Researcher: What stands out at this site is an arginine near the end of the target's chain, a long, positively charged side chain on a helix. The target is a PqqD family protein from Sphingomonas, and the binder is a nanobody. Here are the two starting sequences.
Target: MAEAEPLDAVALAVWGAALADSTLVTQSSGVIGAEVDGETVLIGVDTGRYYGFDPVGSAIWLAIATPIRVDALCAKMIAHFAGDARAITLETRTFVARLLSRGLARTAD
Starting nanobody: QVQLQESGGGLVQPGGSLRLSCAASGLVSGIIAMSWYRQAPGKERELVATTRYETDTTQYADSVKGRFTISRDNAKNTVSLQMNSLKPEDTAVYYCNLLRREGGMTEEYWGQGTQVTVSS
That arginine is the target's Arg102. What surrounds it, and what does the nanobody place there?

Modeller: Around it are two more helix residues, Arg98 and Phe95, and a strand running from Gly48 to Phe53. The nanobody, numbered sequentially along its chain, leans mostly on its third loop, CDR3. Its Glu107 forms a salt bridge with the target's Arg102, its Met105 rests among Tyr51, Phe53, Phe95, Arg98, Leu99 and Arg102, and the backbones of its Gly104, Thr106 and Glu108 hydrogen-bond to the target's strand and the turn after it. In CDR1, its Leu27 touches the target's Pro6. Everything said here about structure or binding comes from computation, not from experiment.

Researcher: Call the best design so far the parent, and compare each mutant with it. Take CDR3 first: glutamate 107 to lysine. How does it fare?

Modeller: The predicted effect is strongly negative, so the parent stays. In the parent, Glu107 packs against the target's Tyr51 and pairs with Arg102. With lysine, the model finds no placement it can trust. A likely reason is charge: lysine puts a positive group where a negative one had faced an arginine.

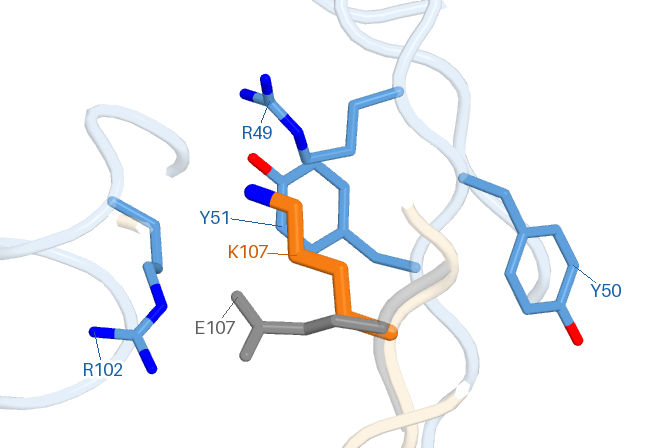
Glutamate 107 to lysine, laid onto the parent's pose, with the old side chain gray, the new one orange and the target's Arg49, Tyr50, Tyr51 and Arg102 blue. These views use one predicted model apiece and draw its polar contacts as dashes; some don't hold up in repeat predictions, and the text doesn't count them.

Researcher: The next mutant carries two swaps, glutamate 54 to aspartate in CDR2 and glycine 104 to histidine in CDR3. What does the pair do?

Modeller: It comes out ahead in the prediction and becomes the new parent. The binder's residue 54 has no steady contact with the target before or after. His104 keeps glycine's backbone pairing with the target's Asp54, and adds a side-chain hydrogen bond to that aspartate and packing on Asp54, Val56 and Phe95. Glycine has no side chain to offer any of this, which may explain the gain. Still, the swaps came together, so the credit can't be firmly assigned.

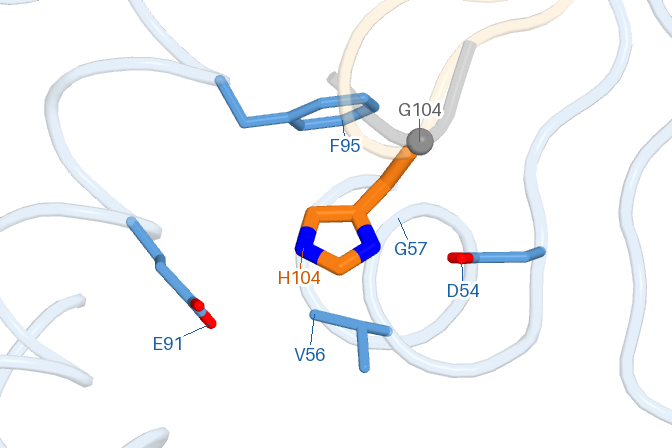
Glycine 104 to histidine, beside the target's Asp54, Val56, Gly57, Glu91 and Phe95.

Researcher: Over in CDR1, what about leucine 27 to phenylalanine?

Modeller: Harmless, with no real change predicted, and the parent is kept. Leu27 packs on the target's Pro6, while Phe27 only grazes Glu5 and Pro6. Both side chains are hydrophobic, which may be why one stands in for the other at this small contact.

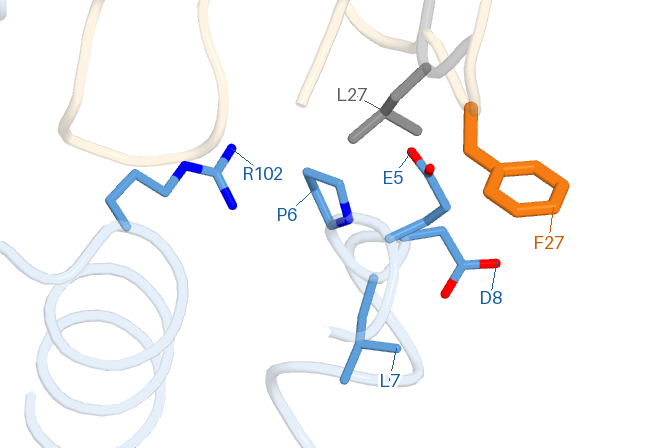
Leucine 27 to phenylalanine, near the target's Glu5, Pro6, Leu7, Asp8 and Arg102.

Researcher: Back to CDR3, with threonine 106 to proline.

Modeller: That mutant falls far behind in the prediction, and the parent stands. Thr106 pairs backbone to backbone with the target's Gly52 and packs on it. The proline version has no pose the model trusts. Proline stiffens the chain and limits its backbone hydrogen bonding, so it probably suits this pairing badly.

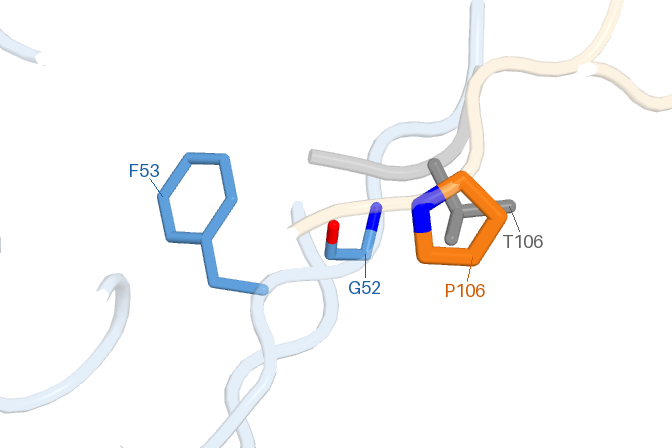
Threonine 106 to proline, laid onto the parent's pose, with the target's Gly52 and Phe53.

Researcher: Next door, methionine 105 to glutamine. The two side chains are similar in length, but one is polar.

Modeller: It is predicted to be very harmful, and the parent doesn't change. Met105 packs on the target's Tyr51, Phe53, Phe95, Arg98 and Leu99. With glutamine, a reliable pose is lost. Polarity is the plausible culprit, since a polar amide is a poor match for a largely hydrophobic and aromatic surface.

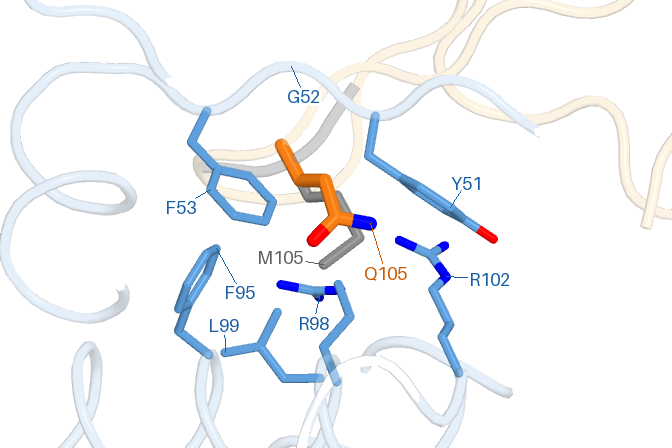
Methionine 105 to glutamine, among the target's Tyr51, Gly52, Phe53, Phe95, Arg98, Leu99 and Arg102.

Researcher: Now two swaps at once: methionine 105 to serine and glutamate 108 to phenylalanine.

Modeller: This mutant is inferior by the score, and by a wide margin, so the parent remains. Met105 has the contacts just described, and Glu108 pairs its backbone with that of the target's Tyr50. Neither new residue can be placed with confidence. Serine is small and polar, so it probably can't replace methionine's packing, but the share of the damage due to Phe108 is unknown.

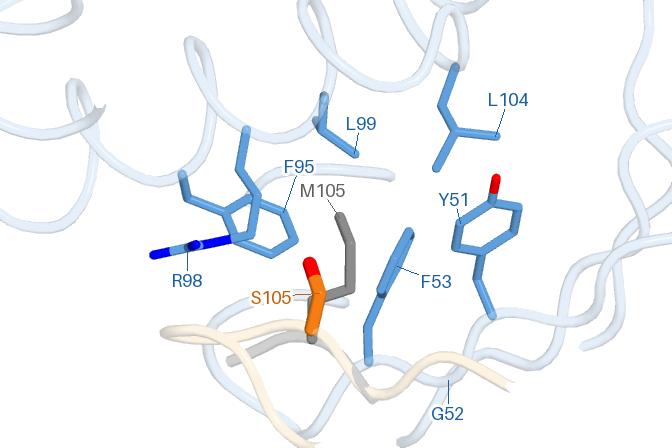
Methionine 105 to serine, laid onto the parent's pose, with the target's Tyr51, Gly52, Phe53, Phe95, Arg98, Leu99 and Leu104.

Researcher: Then look at position 108 alone: glutamate 108 to valine.

Modeller: The predicted effect is negative, and large. The parent is unchanged. Yet the contacts look no poorer: Val108 keeps the backbone pairing with the target's Tyr50 and even packs on that tyrosine. They don't explain the drop. Valine does remove a negative charge from a site rich in arginines, which may be part of it.

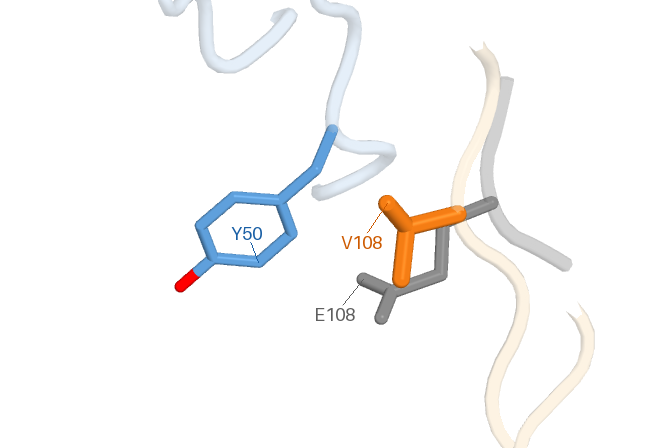
Glutamate 108 to valine, beside the target's Tyr50.

Researcher: Earlier in the loop, glutamate 102 to aspartate keeps the charge and shortens the side chain. Does that matter?

Modeller: Not noticeably: it scores about level with the parent, which stays. Glu102 forms a salt bridge with the target's Arg98, packs on Arg98 and Ala9, and hydrogen-bonds through its side chain to the backbone of Ala9. Asp102 gives up Ala9, but reaches both Arg98 and Arg102 with its charge and adds a backbone hydrogen bond to Arg98. Elsewhere, the binder's Met105 loses its contact with the target's Leu99. The gains and losses may roughly cancel.

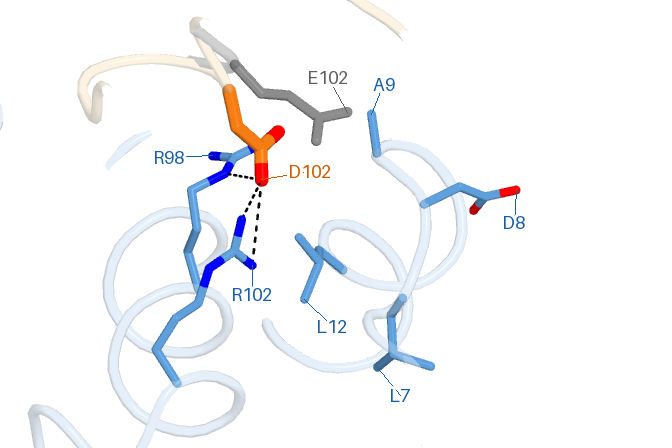
Glutamate 102 to aspartate, near the target's Leu7, Asp8, Ala9, Leu12, Arg98 and Arg102.

Researcher: And threonine 106 to asparagine?

Modeller: Behind in the prediction, plainly though not drastically, so the parent is retained. The listed contacts are the same for both residues: backbone pairing with the target's Gly52, and packing on it. Nothing in them accounts for the loss.

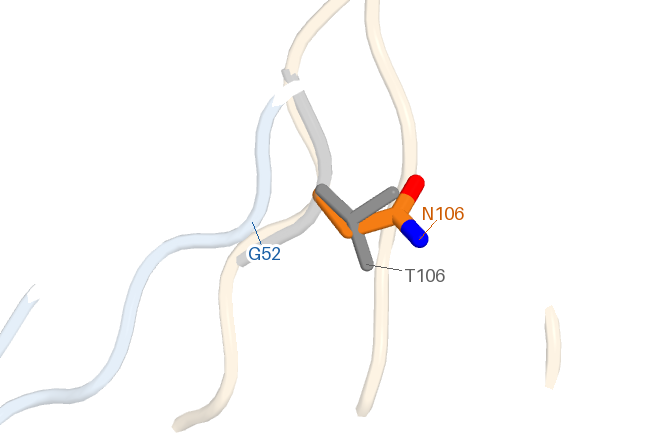
Threonine 106 to asparagine, at the target's Gly52.

Researcher: Try another pair: leucine 27 to valine, along with glutamate 102 to aspartate.

Modeller: Again, no meaningful difference is predicted, and the parent holds its place. Val27 still packs on the target's Pro6, as leucine did. Asp102 makes the same exchange as before, Ala9 for a salt bridge with Arg102. The binder's Met105 loses Leu99, and its Thr106 loses its packing on Gly52. Valine is a smaller hydrophobic residue, and that seems to be tolerated here.

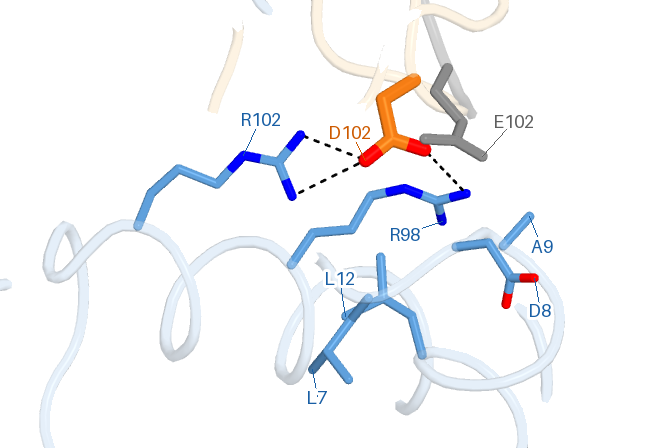
Glutamate 102 to aspartate, made together with leucine 27 to valine, near the target's Leu7, Asp8, Ala9, Leu12, Arg98 and Arg102.

Researcher: Threonine 106 to alanine trims that side chain. What happens?

Modeller: It is predicted to be harmful, by a clear but moderate amount, and the parent stays in place. Ala106 keeps the backbone pairing with the target's Gly52 but not the packing, and the binder's Leu27 lets go of Pro6. Alanine's smaller size may leave less to hold on with.

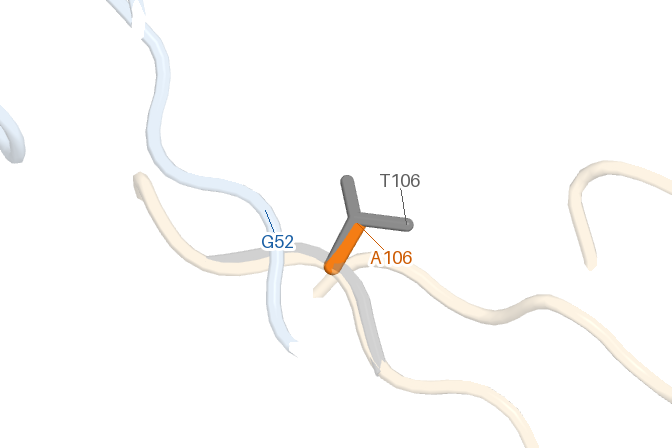
Threonine 106 to alanine, at the target's Gly52.

Researcher: Return to the partner of Arg102 with an aromatic side chain: glutamate 107 to phenylalanine.

Modeller: Far inferior by the score, and not adopted. Phe107 packs on the target's Tyr51 and Arg102, but the salt bridge is gone. Two neighbours also lose contacts: Glu108 its backbone pairing with Tyr50, and Tyr109 its packing on Arg49. The likeliest reason is that an uncharged ring can't replace an acid facing an arginine.

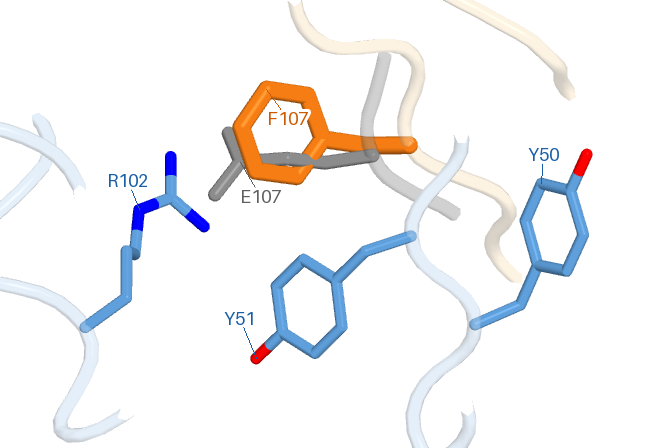
Glutamate 107 to phenylalanine, with the target's Tyr50, Tyr51 and Arg102.

Researcher: What about glutamate 108 to aspartate, a shorter acid?

Modeller: That one is superior by the score, and it becomes the new parent. Asp108 keeps the backbone pairing with the target's Tyr50 and adds a side-chain hydrogen bond to Tyr50's backbone, a backbone hydrogen bond to Arg49, and packing on both residues. The binder's Glu107 now forms a salt bridge with Arg49, and its Leu99 touches Tyr50, though Met105 loses Tyr51. This is a single swap, so the gain belongs to it. The shorter acid may simply fit better this close to the strand.

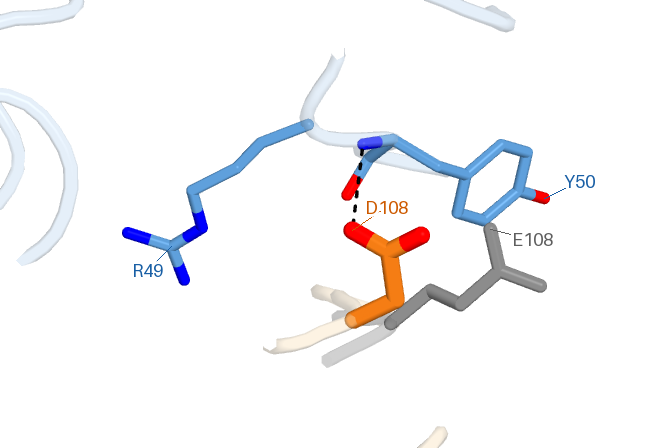
Glutamate 108 to aspartate, beside the target's Arg49 and Tyr50.

Researcher: With that parent, does glutamate 107 to tyrosine work? It is aromatic but can still hydrogen-bond.

Modeller: The prediction puts it far behind, so the parent is unaltered. Tyr107 packs on the target's Tyr51 and Arg102 and hydrogen-bonds to Arg102, but both salt bridges, to Arg49 and Arg102, disappear. The binder's His104 gains a hydrogen bond to Glu91, and its Thr106 gains one to Gly52's backbone. Against that, Leu27 loses Pro6, Asp108 its backbone pairing with Tyr50, and Tyr109 its packing on Arg49. A neutral hydroxyl is probably a weak substitute for a full negative charge.

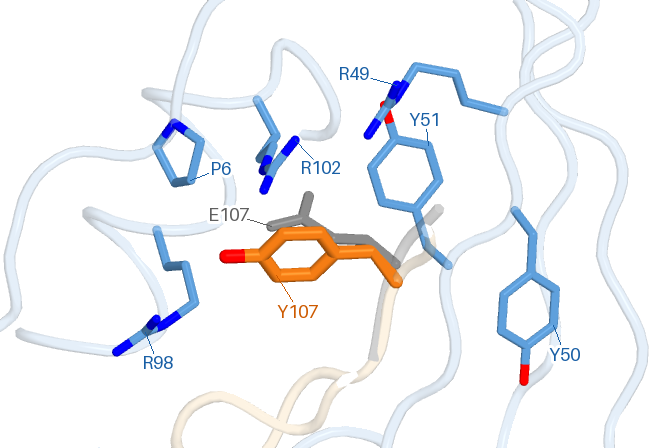
Glutamate 107 to tyrosine, among the target's Pro6, Arg49, Tyr50, Tyr51, Arg98 and Arg102.

Researcher: The parent has changed since threonine 106 to asparagine was tried. What does that swap do now?

Modeller: It is strongly harmful in the prediction, a heavier loss than before, and the parent is kept. Asn106 still pairs with and packs on the target's Gly52, but gives up threonine's contact with Tyr50. Nearby, the binder's Asp108 loses its backbone pairing with Tyr50 and its packing there, and Tyr109 leaves Arg49. Asparagine is bulkier and more polar, which may disturb the neighbouring contacts.

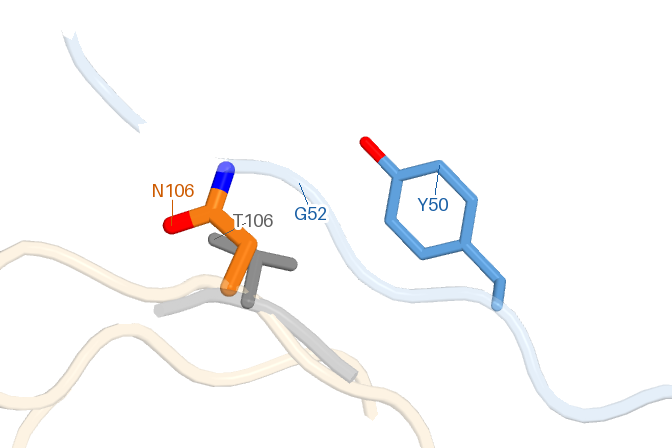
Threonine 106 to asparagine in the newer parent, with the target's Tyr50 and Gly52.

Researcher: Next, threonine 106 to serine together with aspartate 108 to leucine.

Modeller: The pair comes out behind, by a plain margin, and is not carried forward. Ser106 keeps the backbone pairing with the target's Gly52 and adds a side-chain hydrogen bond to its backbone, but no longer touches Tyr50. Leu108 keeps only the backbone pairing with Tyr50. The binder's Glu107 loses its salt bridge with Arg49 while packing on Arg102, and Leu99 loses Tyr50. New contacts from Gln1 to Arg49 and from Met105 to Tyr51 don't make up for it. Leucine's missing charge is a reasonable suspect, but the two effects can't be separated.

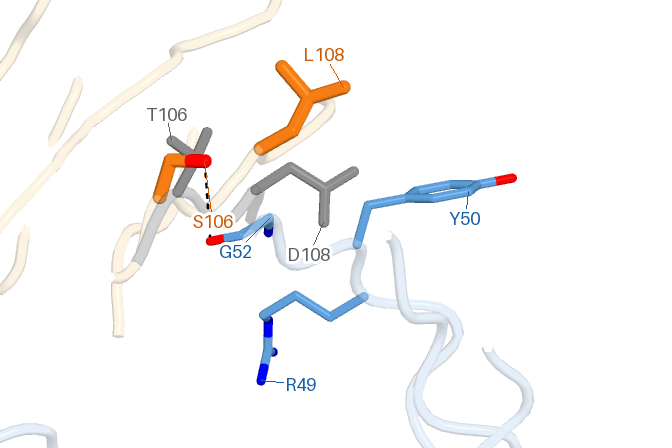
Threonine 106 to serine and aspartate 108 to leucine, with the target's Arg49, Tyr50 and Gly52.

Researcher: Glutamate 102 to aspartate made no difference earlier. And in this parent?

Modeller: Here the predicted effect is positive, and the mutant becomes the new parent. Glu102 was packing on the target's Arg98 and forming a salt bridge with it, with no contact to Ala9 left to lose. Asp102 keeps the Arg98 contacts and adds a backbone hydrogen bond to Arg98 and a salt bridge with Arg102. An acid shared between two arginines, at no listed cost, may be why the swap now pays.

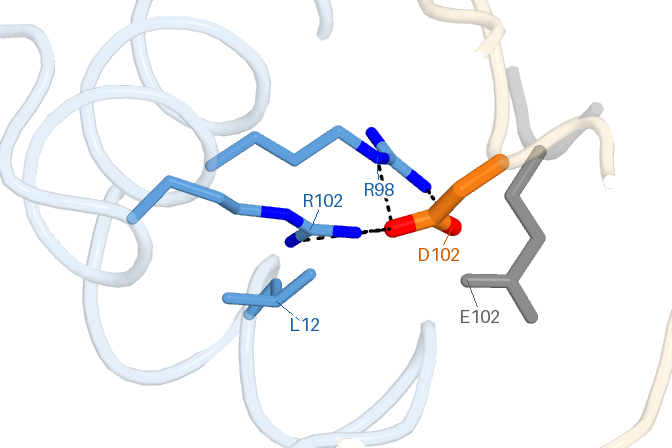
Glutamate 102 to aspartate in the newer parent, near the target's Leu12, Arg98 and Arg102.

Researcher: Aspartate has replaced glutamate at two positions in this loop. Does glutamate 107 to aspartate follow suit?

Modeller: No, it is predicted to be very harmful, and the parent stays. That is surprising from the contacts: Asp107 keeps the salt bridges with the target's Arg49 and Arg102 and the packing on Tyr51, and the binder's Thr106 even gains Tyr50. The contact list doesn't explain the result. Aspartate's shorter reach may hold these partners less well, but that is only a guess.

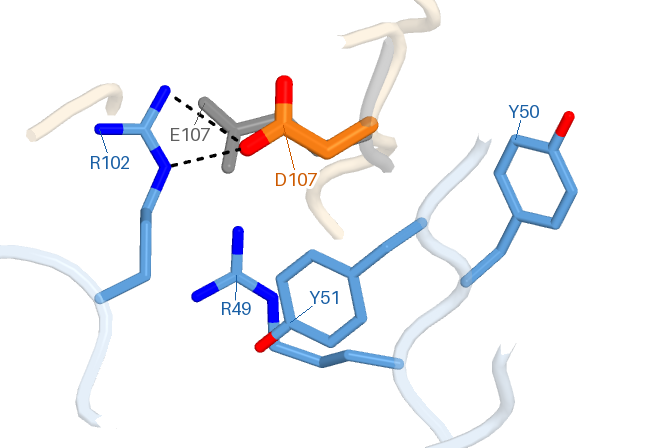
Glutamate 107 to aspartate, with the target's Arg49, Tyr50, Tyr51 and Arg102.

Researcher: And tyrosine 109 to tryptophan, at the end of the loop?

Modeller: Harmless: the score hardly moves, and the parent is kept. Both residues pack on the target's Arg49. Each is a large aromatic, which probably explains why they are interchangeable here.

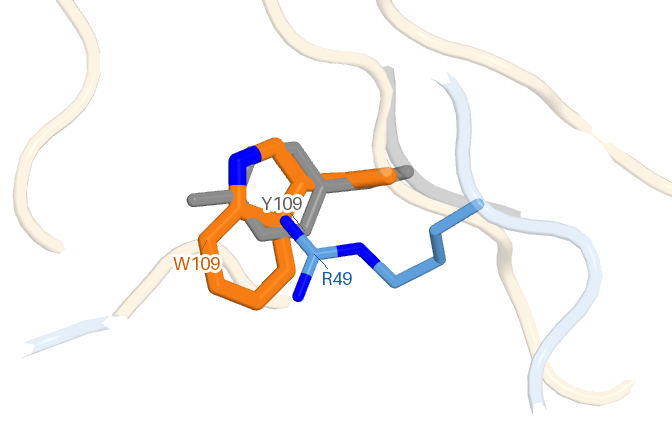
Tyrosine 109 to tryptophan, at the target's Arg49.

Researcher: So which design is best overall?

Modeller: The parent as it now stands, with aspartate at 54, 102 and 108 and histidine at 104. It is predicted to be far better than the starting nanobody, and its modelled interface is confident. Whether it binds in reality is unknown.
Final nanobody: QVQLQESGGGLVQPGGSLRLSCAASGLVSGIIAMSWYRQAPGKERELVATTRYDTDTTQYADSVKGRFTISRDNAKNTVSLQMNSLKPEDTAVYYCNLLRRDGHMTEDYWGQGTQVTVSS

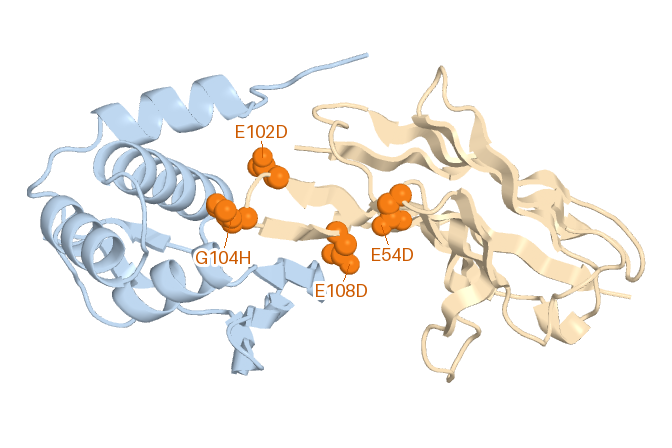
The whole final complex, with the target pale blue, the nanobody pale orange, and the side chains that differ from the start shown as orange spheres.

Researcher: What, then, does this target want from a binder?

Modeller: The predictions favor negative charge facing the target's arginines. Position 107 is the strictest: glutamate is best, and lysine, phenylalanine, tyrosine and even aspartate all fall far behind. At 108, aspartate beats glutamate, and valine alone is much worse; phenylalanine and leucine also appear in losing mutants, but only alongside other swaps. At 102 either acid serves, with aspartate ahead once 108 is also aspartate.

Position 105 calls for a long hydrophobic side chain among Phe53, Phe95 and Arg98. Glutamine there is very harmful, and serine fails too, though in a double mutant. At 106, threonine is the best residue tried: proline and asparagine should be avoided, alanine is worse, and serine is untested alone. Histidine at 104 looks useful for reaching the target's Asp54, Val56 and Phe95, with the doubt that it arrived together with the swap at 54.

The edges are more forgiving. Position 27 accepts leucine or phenylalanine, and apparently valine, while 109 accepts tyrosine or tryptophan. One question remains open: the binder's Arg100 sits near the target's Arg102, like charge beside like, and no swap has tested it.